# Designing an antibody against uroporphyrin-III C-methyltransferase

The target is uroporphyrin-III C-methyltransferase: MDDYQLNMKRVYEKPEKEDGYRILVDRIWPRGVSKDKAAINEWAKEITPTSTIRKEFDHQPQKFEWFKQAYWTELTDNPRLEPFLIHVFEQLEQTPVTFVYAAKDEEFNHVVVLMDYIKTIKAT

The starting Fv, with heavy (HC) and light (LC) chains each numbered sequentially: VH: EVQLVQSGAEVKKPGSSVKVSCKASGGISFGDRISWVRQAPGQGLEWMGGISFGSGTTNYAQKFQGRVTITADESTSTAYMELSSLRSEDTAVYYCARSKGYYPFDGFDSWGQGTLVTVSS VL: NFMLTQPHSVSESPGKTVTISCTRSSGNSWFRLFYWYQQRPGSAPTTVIYRGDERPSGVPDRFSGSIDSSSNSASLTISGLKTEDEADYYCQSYDLSNNAFVFGGGTKLTVL

Predicted starting complex, target first:
Amino acid sequence: MDDYQLNMKRVYEKPEKEDGYRILVDRIWPRGVSKDKAAINEWAKEITPTSTIRKEFDHQPQKFEWFKQAYWTELTDNPRLEPFLIHVFEQLEQTPVTFVYAAKDEEFNHVVVLMDYIKTIKAT
Amino acid sequence: EVQLVQSGAEVKKPGSSVKVSCKASGGISFGDRISWVRQAPGQGLEWMGGISFGSGTTNYAQKFQGRVTITADESTSTAYMELSSLRSEDTAVYYCARSKGYYPFDGFDSWGQGTLVTVSS
Amino acid sequence: NFMLTQPHSVSESPGKTVTISCTRSSGNSWFRLFYWYQQRPGSAPTTVIYRGDERPSGVPDRFSGSIDSSSNSASLTISGLKTEDEADYYCQSYDLSNNAFVFGGGTKLTVL
């Protein structure tokens, strides 16, 4: 059984038809981007990292493994996670889903961590 | 790899409490979890609750909420389960089991040998 | 809370293959949150499958696991049955809403 793909894309890149259902996974609305231009279908701030672990991480790549463990712990304890994941998987049966984010570092950010979390627990 | 060694069998009177220990020889990593699972004679496995090393976060099965207390001593890599207000139906083998903390909701990769708790008058 | 349903018992001859089912009563099996434990009489359980289909070191390759999201279920398959496989088998899943592990009722495997 082949579902559509889950992708990630910076909010500052041009929205494309291939993005499908676009979910903003930042706690704060991205600076310099209007609602119309962002083309966001859903804003999922409830499953984003808390300010505590975001401030401690402070975009430092050397803290990324710590940050991954901290964010995974927050996700595991978050009662909003299950309905969010079910919603995402239901969307993936119908269209691609793209997690949209503002962070400049495309390798060491919370969306990479969230994608890895989902990949770890999802059945094939 | 980790080995879980539990305290010895106990005989208890109704109304008393029991505290079972579970030591992780070889150590335990930050975020790893120890769960407690019991098995009454002739019955299946029943999850009671668990604790995360590091954070100290506990989760309890609703059936045991208020009667079970799970704690950890990180300096000795030891978890404890205390069950109060014992009744004869609490007679069971009590197991501890480890989940790796790095993987979300991971099941158990190691089990203790079990501790028989007998509650009799 | 959801329940995990297993057949109470299964039996099969040495050398044959058996499949033990584990069906979740509600919610979705989108997730690799199924685990299988073997318990021989008088012994502690041991893990034979975790994360739906992964085998811990030391578990023979004749043990395999699978997840069927469409039927909200997981399966443990044991091929080339040996008499030493005679045991109770428990599936386990995790209830994300309640942060709690859930066990199935167990399946007694008899090798005749």

All structures and binding effects here are computed predictions that would need testing at the bench.

## CDR-H3 and the light-chain loops

Does HC Y102E/LC R32T make a better, worse or equivalent binder?

Prediction: A worse binder. In the starting design, HC Y102 hydrogen-bonds to target E65 and rests against K68, while LC R32 lies along target I121, K122 and A123. The candidate has no reliable pose. A glutamate near target E65 may be repelled, but either mutation could be responsible.

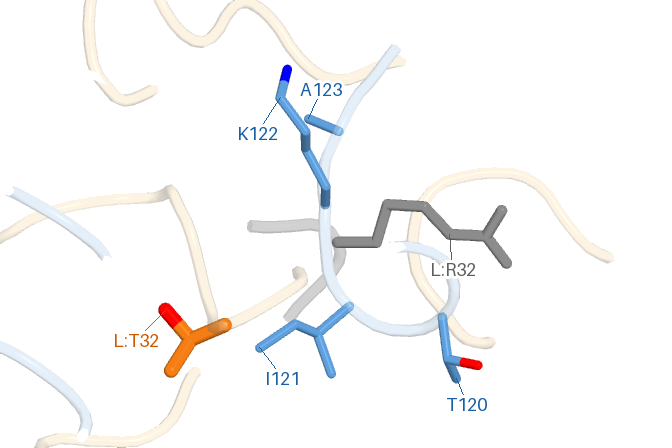
LC R32T overlaid on the earlier pose, with the old side chain gray, the new one orange and target T120 to A123 blue. Dashes in these pictures mark polar contacts in a single prediction; the text goes by what most predictions agree on, which may be fewer bonds.

Is LC S97I deleterious to binding?

Prediction: Yes, deleterious. This CDR-L3 serine hydrogen-bonds to target E82 through both backbone and side chain. The candidate cannot be placed confidently, but a bulkier, nonpolar group plausibly makes a poor neighbor for that carboxylate.

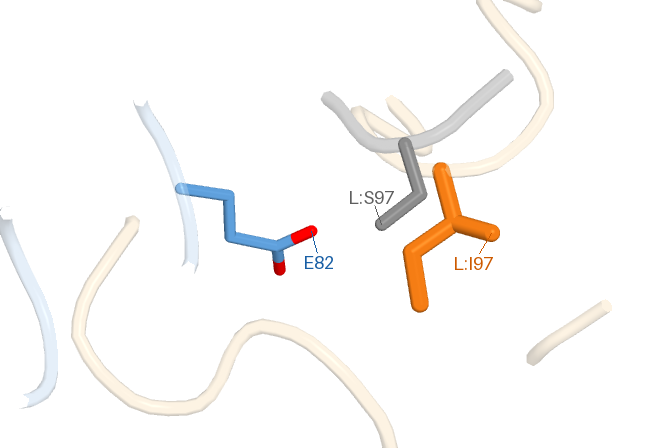
LC S97I overlaid on the earlier pose, beside target E82.

What does HC P104T/HC F105P/LC S97P do to the interaction?

Prediction: It loosens it. HC P104 and F105, in CDR-H3, cover a largely hydrophobic target patch including W72, L81, Y117 and I121. Removing their rings and the LC S97 hydroxyl may cost both packing and hydrogen bonding, though no dependable pose shows this.

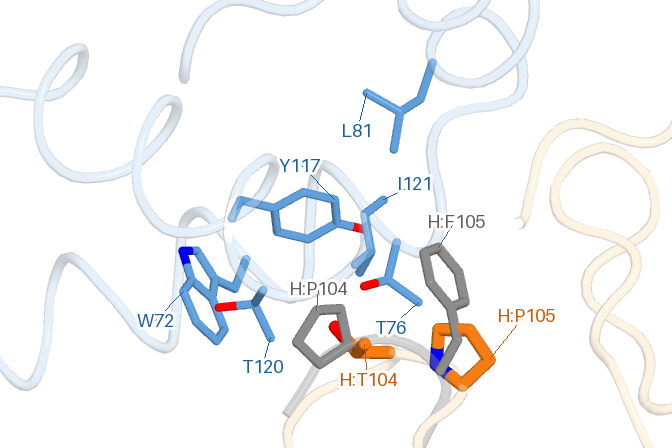
HC P104T/HC F105P overlaid on the earlier pose, near target W72, L81, Y117 and I121.

Is HC Y103V a gain-of-affinity mutation?

Prediction: Yes, affinity improves. The tyrosine only grazes target W72 and T120, whereas valine settles against W72, and LC L96 gains contact with target I121. The compact side chain may let the loops seat more closely. This becomes the working design.

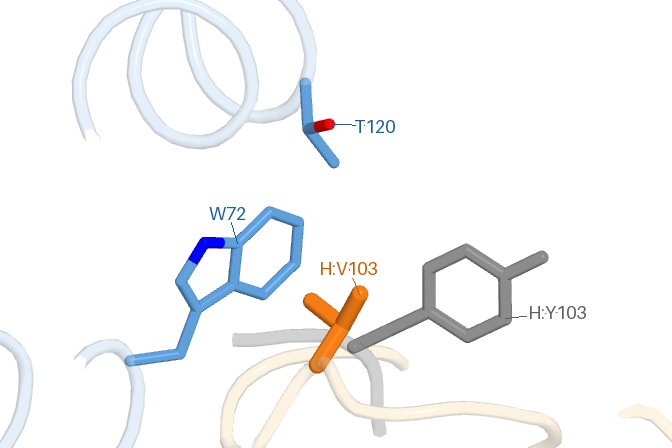
HC Y103V beside target W72 and T120.

Is HC P104L/LC W30Y better, worse or equivalent?

Prediction: Worse. Both proline and leucine touch target T76. In CDR-L1, tyrosine keeps the tryptophan's contacts with target F89 and A123, reaches I86 and E90, and hydrogen-bonds to E93. These contacts do not explain the decline.

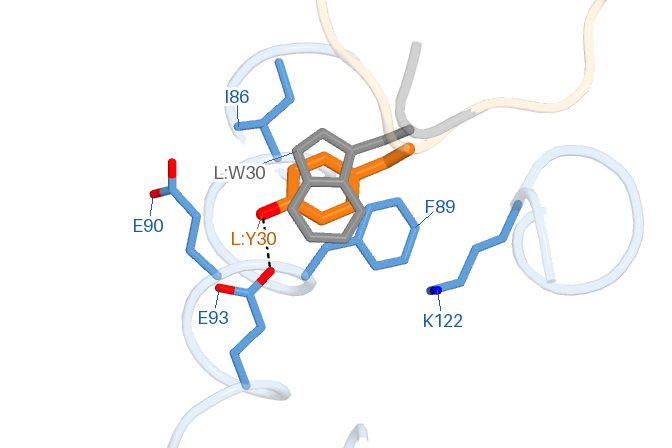
LC W30Y near target I86, F89, E90 and E93.

Does HC P104H/HC F105E/LC W30N harm binding?

Prediction: Yes, severely. In the working design, HC P104 meets target T76, HC F105 meets target Y117, T120 and I121, and LC W30 meets target F89 and E93. No convincing pose emerges afterward. Making all three polar probably suits this greasy surface badly.

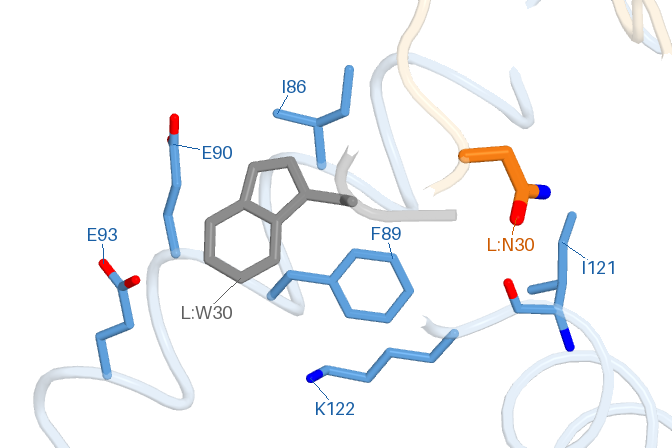
LC W30N overlaid on the earlier pose, near target I86, F89 and E93.

How does HC Y102V affect the interaction?

Prediction: It loosens it. Tyrosine spans target K68, Q69 and W72, but valine reaches only W72. Contacts between LC W30 and target E93, and between LC L96 and target I121, also disappear. This position may need an aromatic ring's reach.

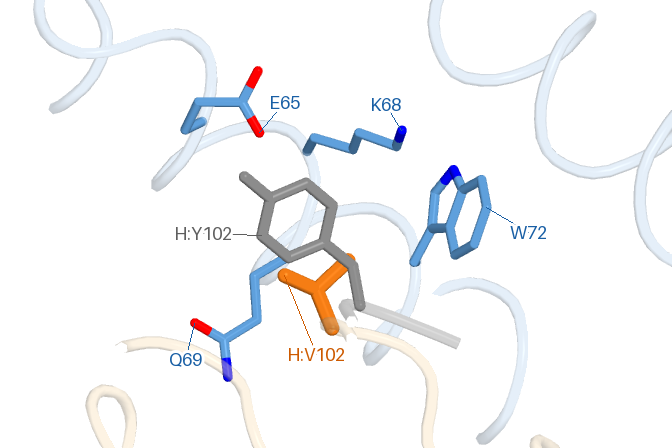
HC Y102V with target E65, K68, Q69 and W72.

## Along the target's helices

Does HC S55L/HC D106F/LC N28I raise affinity?

Prediction: Yes, affinity improves. The original residues make little or no steady contact. Now HC L55, in CDR-H2, lies against target A70 and T73, HC F106 against target T76 and Y117, and LC I28 against target I86. The pose shifts, trading some CDR-H3 contacts and giving target D77 a salt bridge from HC R33 and a hydrogen bond from HC N59. Added hydrophobic coverage probably helps, though no single mutation can take the credit. All three carry forward.

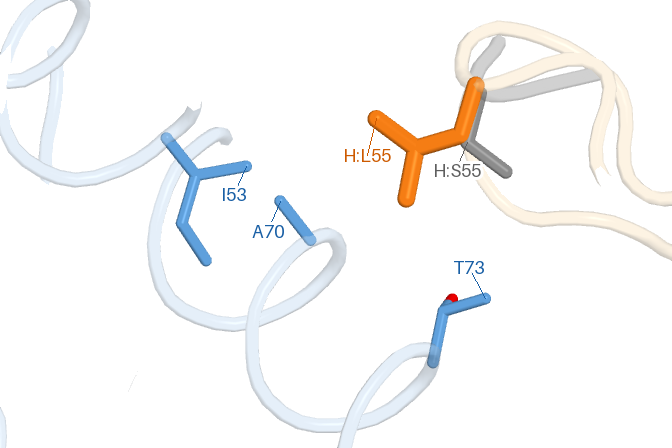
HC S55L near target I53, A70 and T73, with the old binder overlaid on the new pose.

Does LC L96F give a better, worse or equivalent binder?

Prediction: A better binder. Leucine touches only target E82, while phenylalanine also reaches T76, L81 and I121. The ring seems to fill this space more fully. LC S97 loses a hydrogen bond to target E82, but LC D95 also stops crowding that like charge. The working design keeps the mutation.

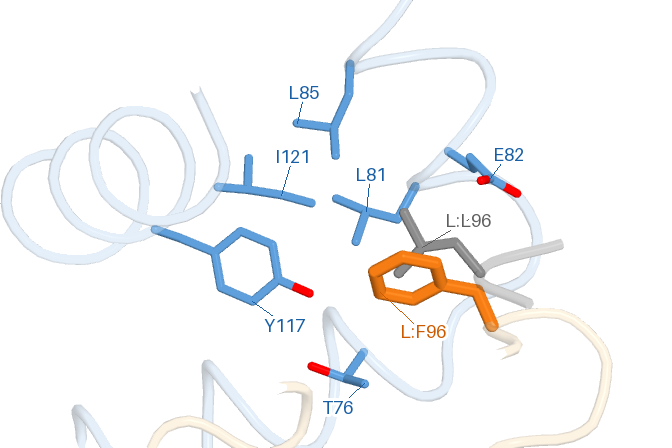
LC L96F among target T76, L81, E82 and I121.

## CDR-H1, CDR-H2 and their partner loops

Is HC G31N deleterious to binding?

Prediction: Yes, strongly. This CDR-H1 glycine merely brushes target Q69, whereas asparagine hydrogen-bonds to the Q69 backbone and to T73. Across the interface, however, LC W30 loses its packing against target E82 and I86. Accommodating asparagine may disturb the overall fit, since the local contacts do not explain the drop.

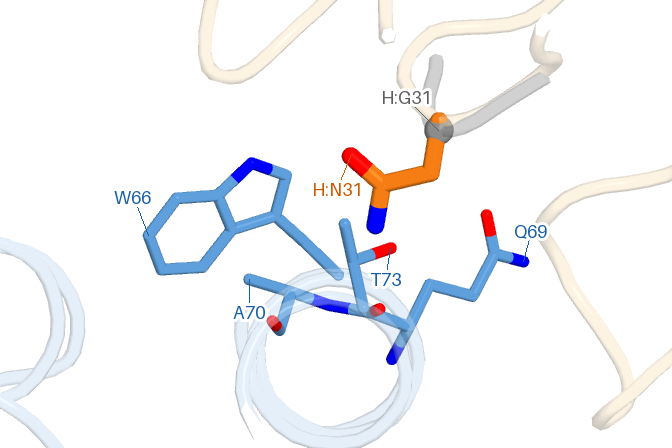
HC G31N near target Q69 and T73, with the old binder overlaid on the new pose.

What does HC S52T/HC L55Y/LC R32H do to the interaction?

Prediction: It loosens it greatly. HC T52 hardly reaches the target. HC Y55 exchanges leucine's packing against target W66, Q69 and A70 for a T73 contact and a bond to the A70 backbone. LC H32 bonds to the backbone of target I121 and A123, where arginine had packed. LC F31 gains contacts, while LC W30 loses target E82 and L85. No single cause stands out.

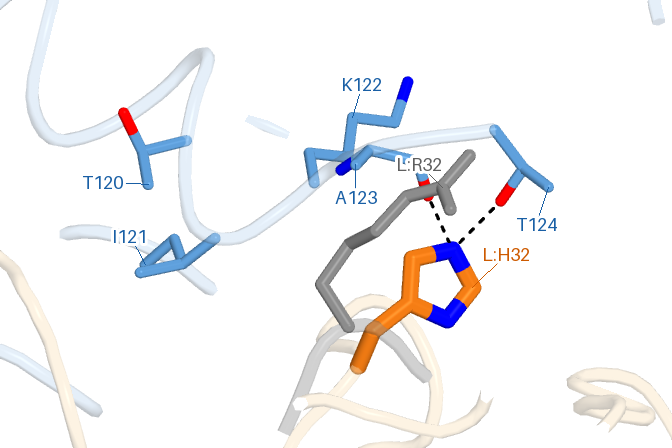
LC R32H beside target T120 to T124.

Does HC Y102F/HC V103Y/LC F96Y gain affinity?

Prediction: No, affinity is about unchanged. HC F102 retains target K68 and Q69 and adds W72. HC Y103 swaps packing against target W72 and T120 for T73 and T76, with new hydrogen bonds including one to D77. LC Y96 bonds to target Y117 but leaves I121. The new bonds may only repay lost packing and the cost of shedding water. The working design stays as it is.

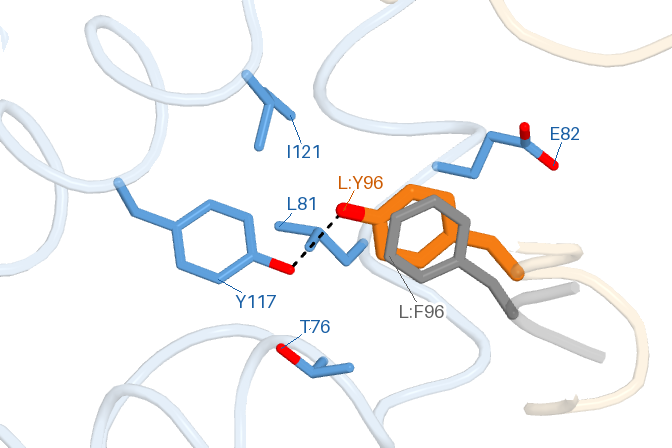
LC F96Y among target T76, L81, E82, Y117 and I121.

Is HC L55Y/HC V103Y/LC W30Y better, worse or equivalent?

Prediction: Worse. HC Y55 touches target T73 instead of W66, Q69 and A70, and HC Y103 keeps target W72 but loses T120. LC Y30 gives up target E82, L85 and I121 for E90, E93 and A123. LC I28 loses target I86 as LC F31 moves in. The rearranged packing may be poorer, but the effects cannot be separated.

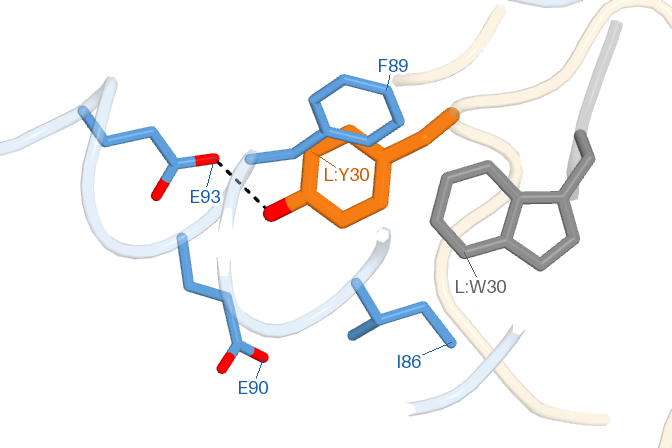
LC W30Y near target I86, F89, E90 and E93, with the old binder overlaid on the new pose.

Does HC S52E hurt binding?

Prediction: Yes, it does. Serine has no lasting contact, while glutamate leans on target T73. HC F106 gains target Y117, and LC W30 loses target I121. Bringing a charge into the interface without a partner may cost more than the contact returns.

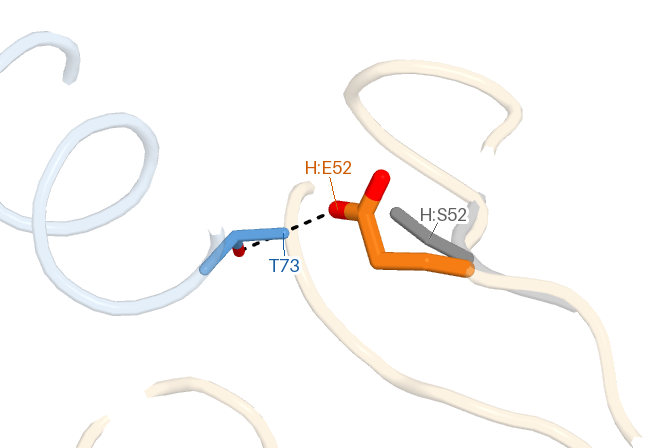
HC S52E beside target T73, with the old binder overlaid on the new pose.

## The interface edges and the target's tail

How does HC L55K/LC R32Y change the interaction?

Prediction: It loosens it sharply. HC L55 sits against target W66, Q69 and A70, and LC R32 against target I121 and A123. The candidate's pose is uncertain. Lysine's charge may be unwelcome on the helix, tyrosine may fit the tail poorly, or both.

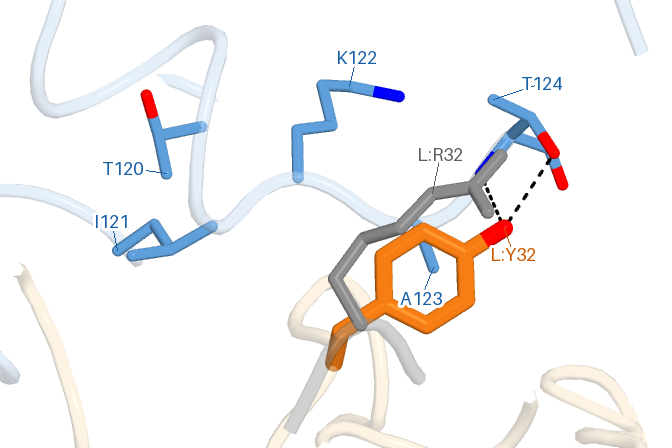
LC R32Y overlaid on the earlier pose, beside target T120 to T124.

Is HC G31A/LC W30G a gain-of-affinity pair?

Prediction: Yes, affinity improves. HC A31 only skims target Q69 and T73. LC G30 surrenders the tryptophan's broad contact with target E82, L85, I86, F89 and I121, and its backbone bonds to K122 and A123. HC S29, P104 and F106 gain contacts with target Q69, I121 and Y117, respectively. Glycine may let CDR-L1 settle along the tail, though neither mutation is tested alone. Both are kept.

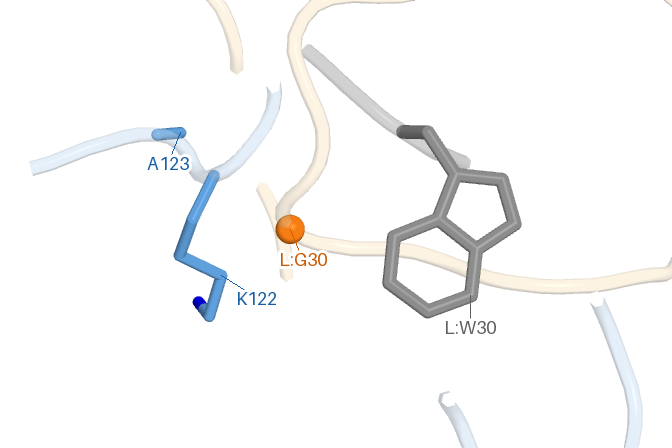
LC W30G near target K122 and A123, with the old binder overlaid on the new pose.

## The whole interface

The best design carries HC G31A/S55L/Y103V/D106F and LC N28I/W30G/L96F. It is predicted to bind far better than the start, with a confidently modelled interface.

Its sequence: VH: EVQLVQSGAEVKKPGSSVKVSCKASGGISFADRISWVRQAPGQGLEWMGGISFGLGTTNYAQKFQGRVTITADESTSTAYMELSSLRSEDTAVYYCARSKGYVPFFGFDSWGQGTLVTVSS VL: NFMLTQPHSVSESPGKTVTISCTRSSGISGFRLFYWYQQRPGSAPTTVIYRGDERPSGVPDRFSGSIDSSSNSASLTISGLKTEDEADYYCQSYDFSNNAFVFGGGTKLTVL

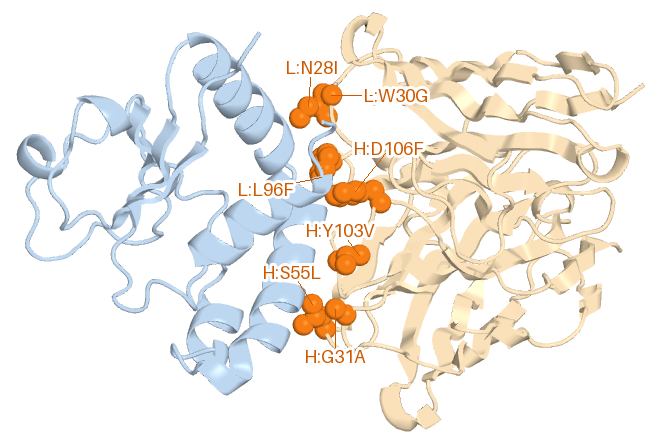
The final complex, with the target pale blue, the binder pale orange and mutated side chains as orange spheres.

The predictions favor hydrophobic coverage of the target's helices. At the center, rings at HC P104, HC F106 and LC F96 cover target W72, T76, L81, Y117 and I121. On one side, LC I28 and F31 cover target L85, I86 and F89. On the other, HC F30 and L55 meet target W66, Q69 and T73. Single mutations support phenylalanine at LC 96, compact valine at HC 103 and an aromatic at HC 102, although the last two make no firm contact in the final model.

Polar anchors surround this core. HC R33, HC N59 and LC N99 hold target D77, and LC R24 pairs with target E82. The backbones of LC G30 and R32 bond to the target's tail from I121 to A123.

The predictions disfavor asparagine at HC 31, glutamate at HC 52 and isoleucine at LC 97. Combined mutations also caution against making HC 104 and 105 polar, replacing LC R32, or putting tyrosine or lysine at HC 55. Extra hydrogen bonds alone are an unreliable guide, so judge each mutation by how the whole interface responds.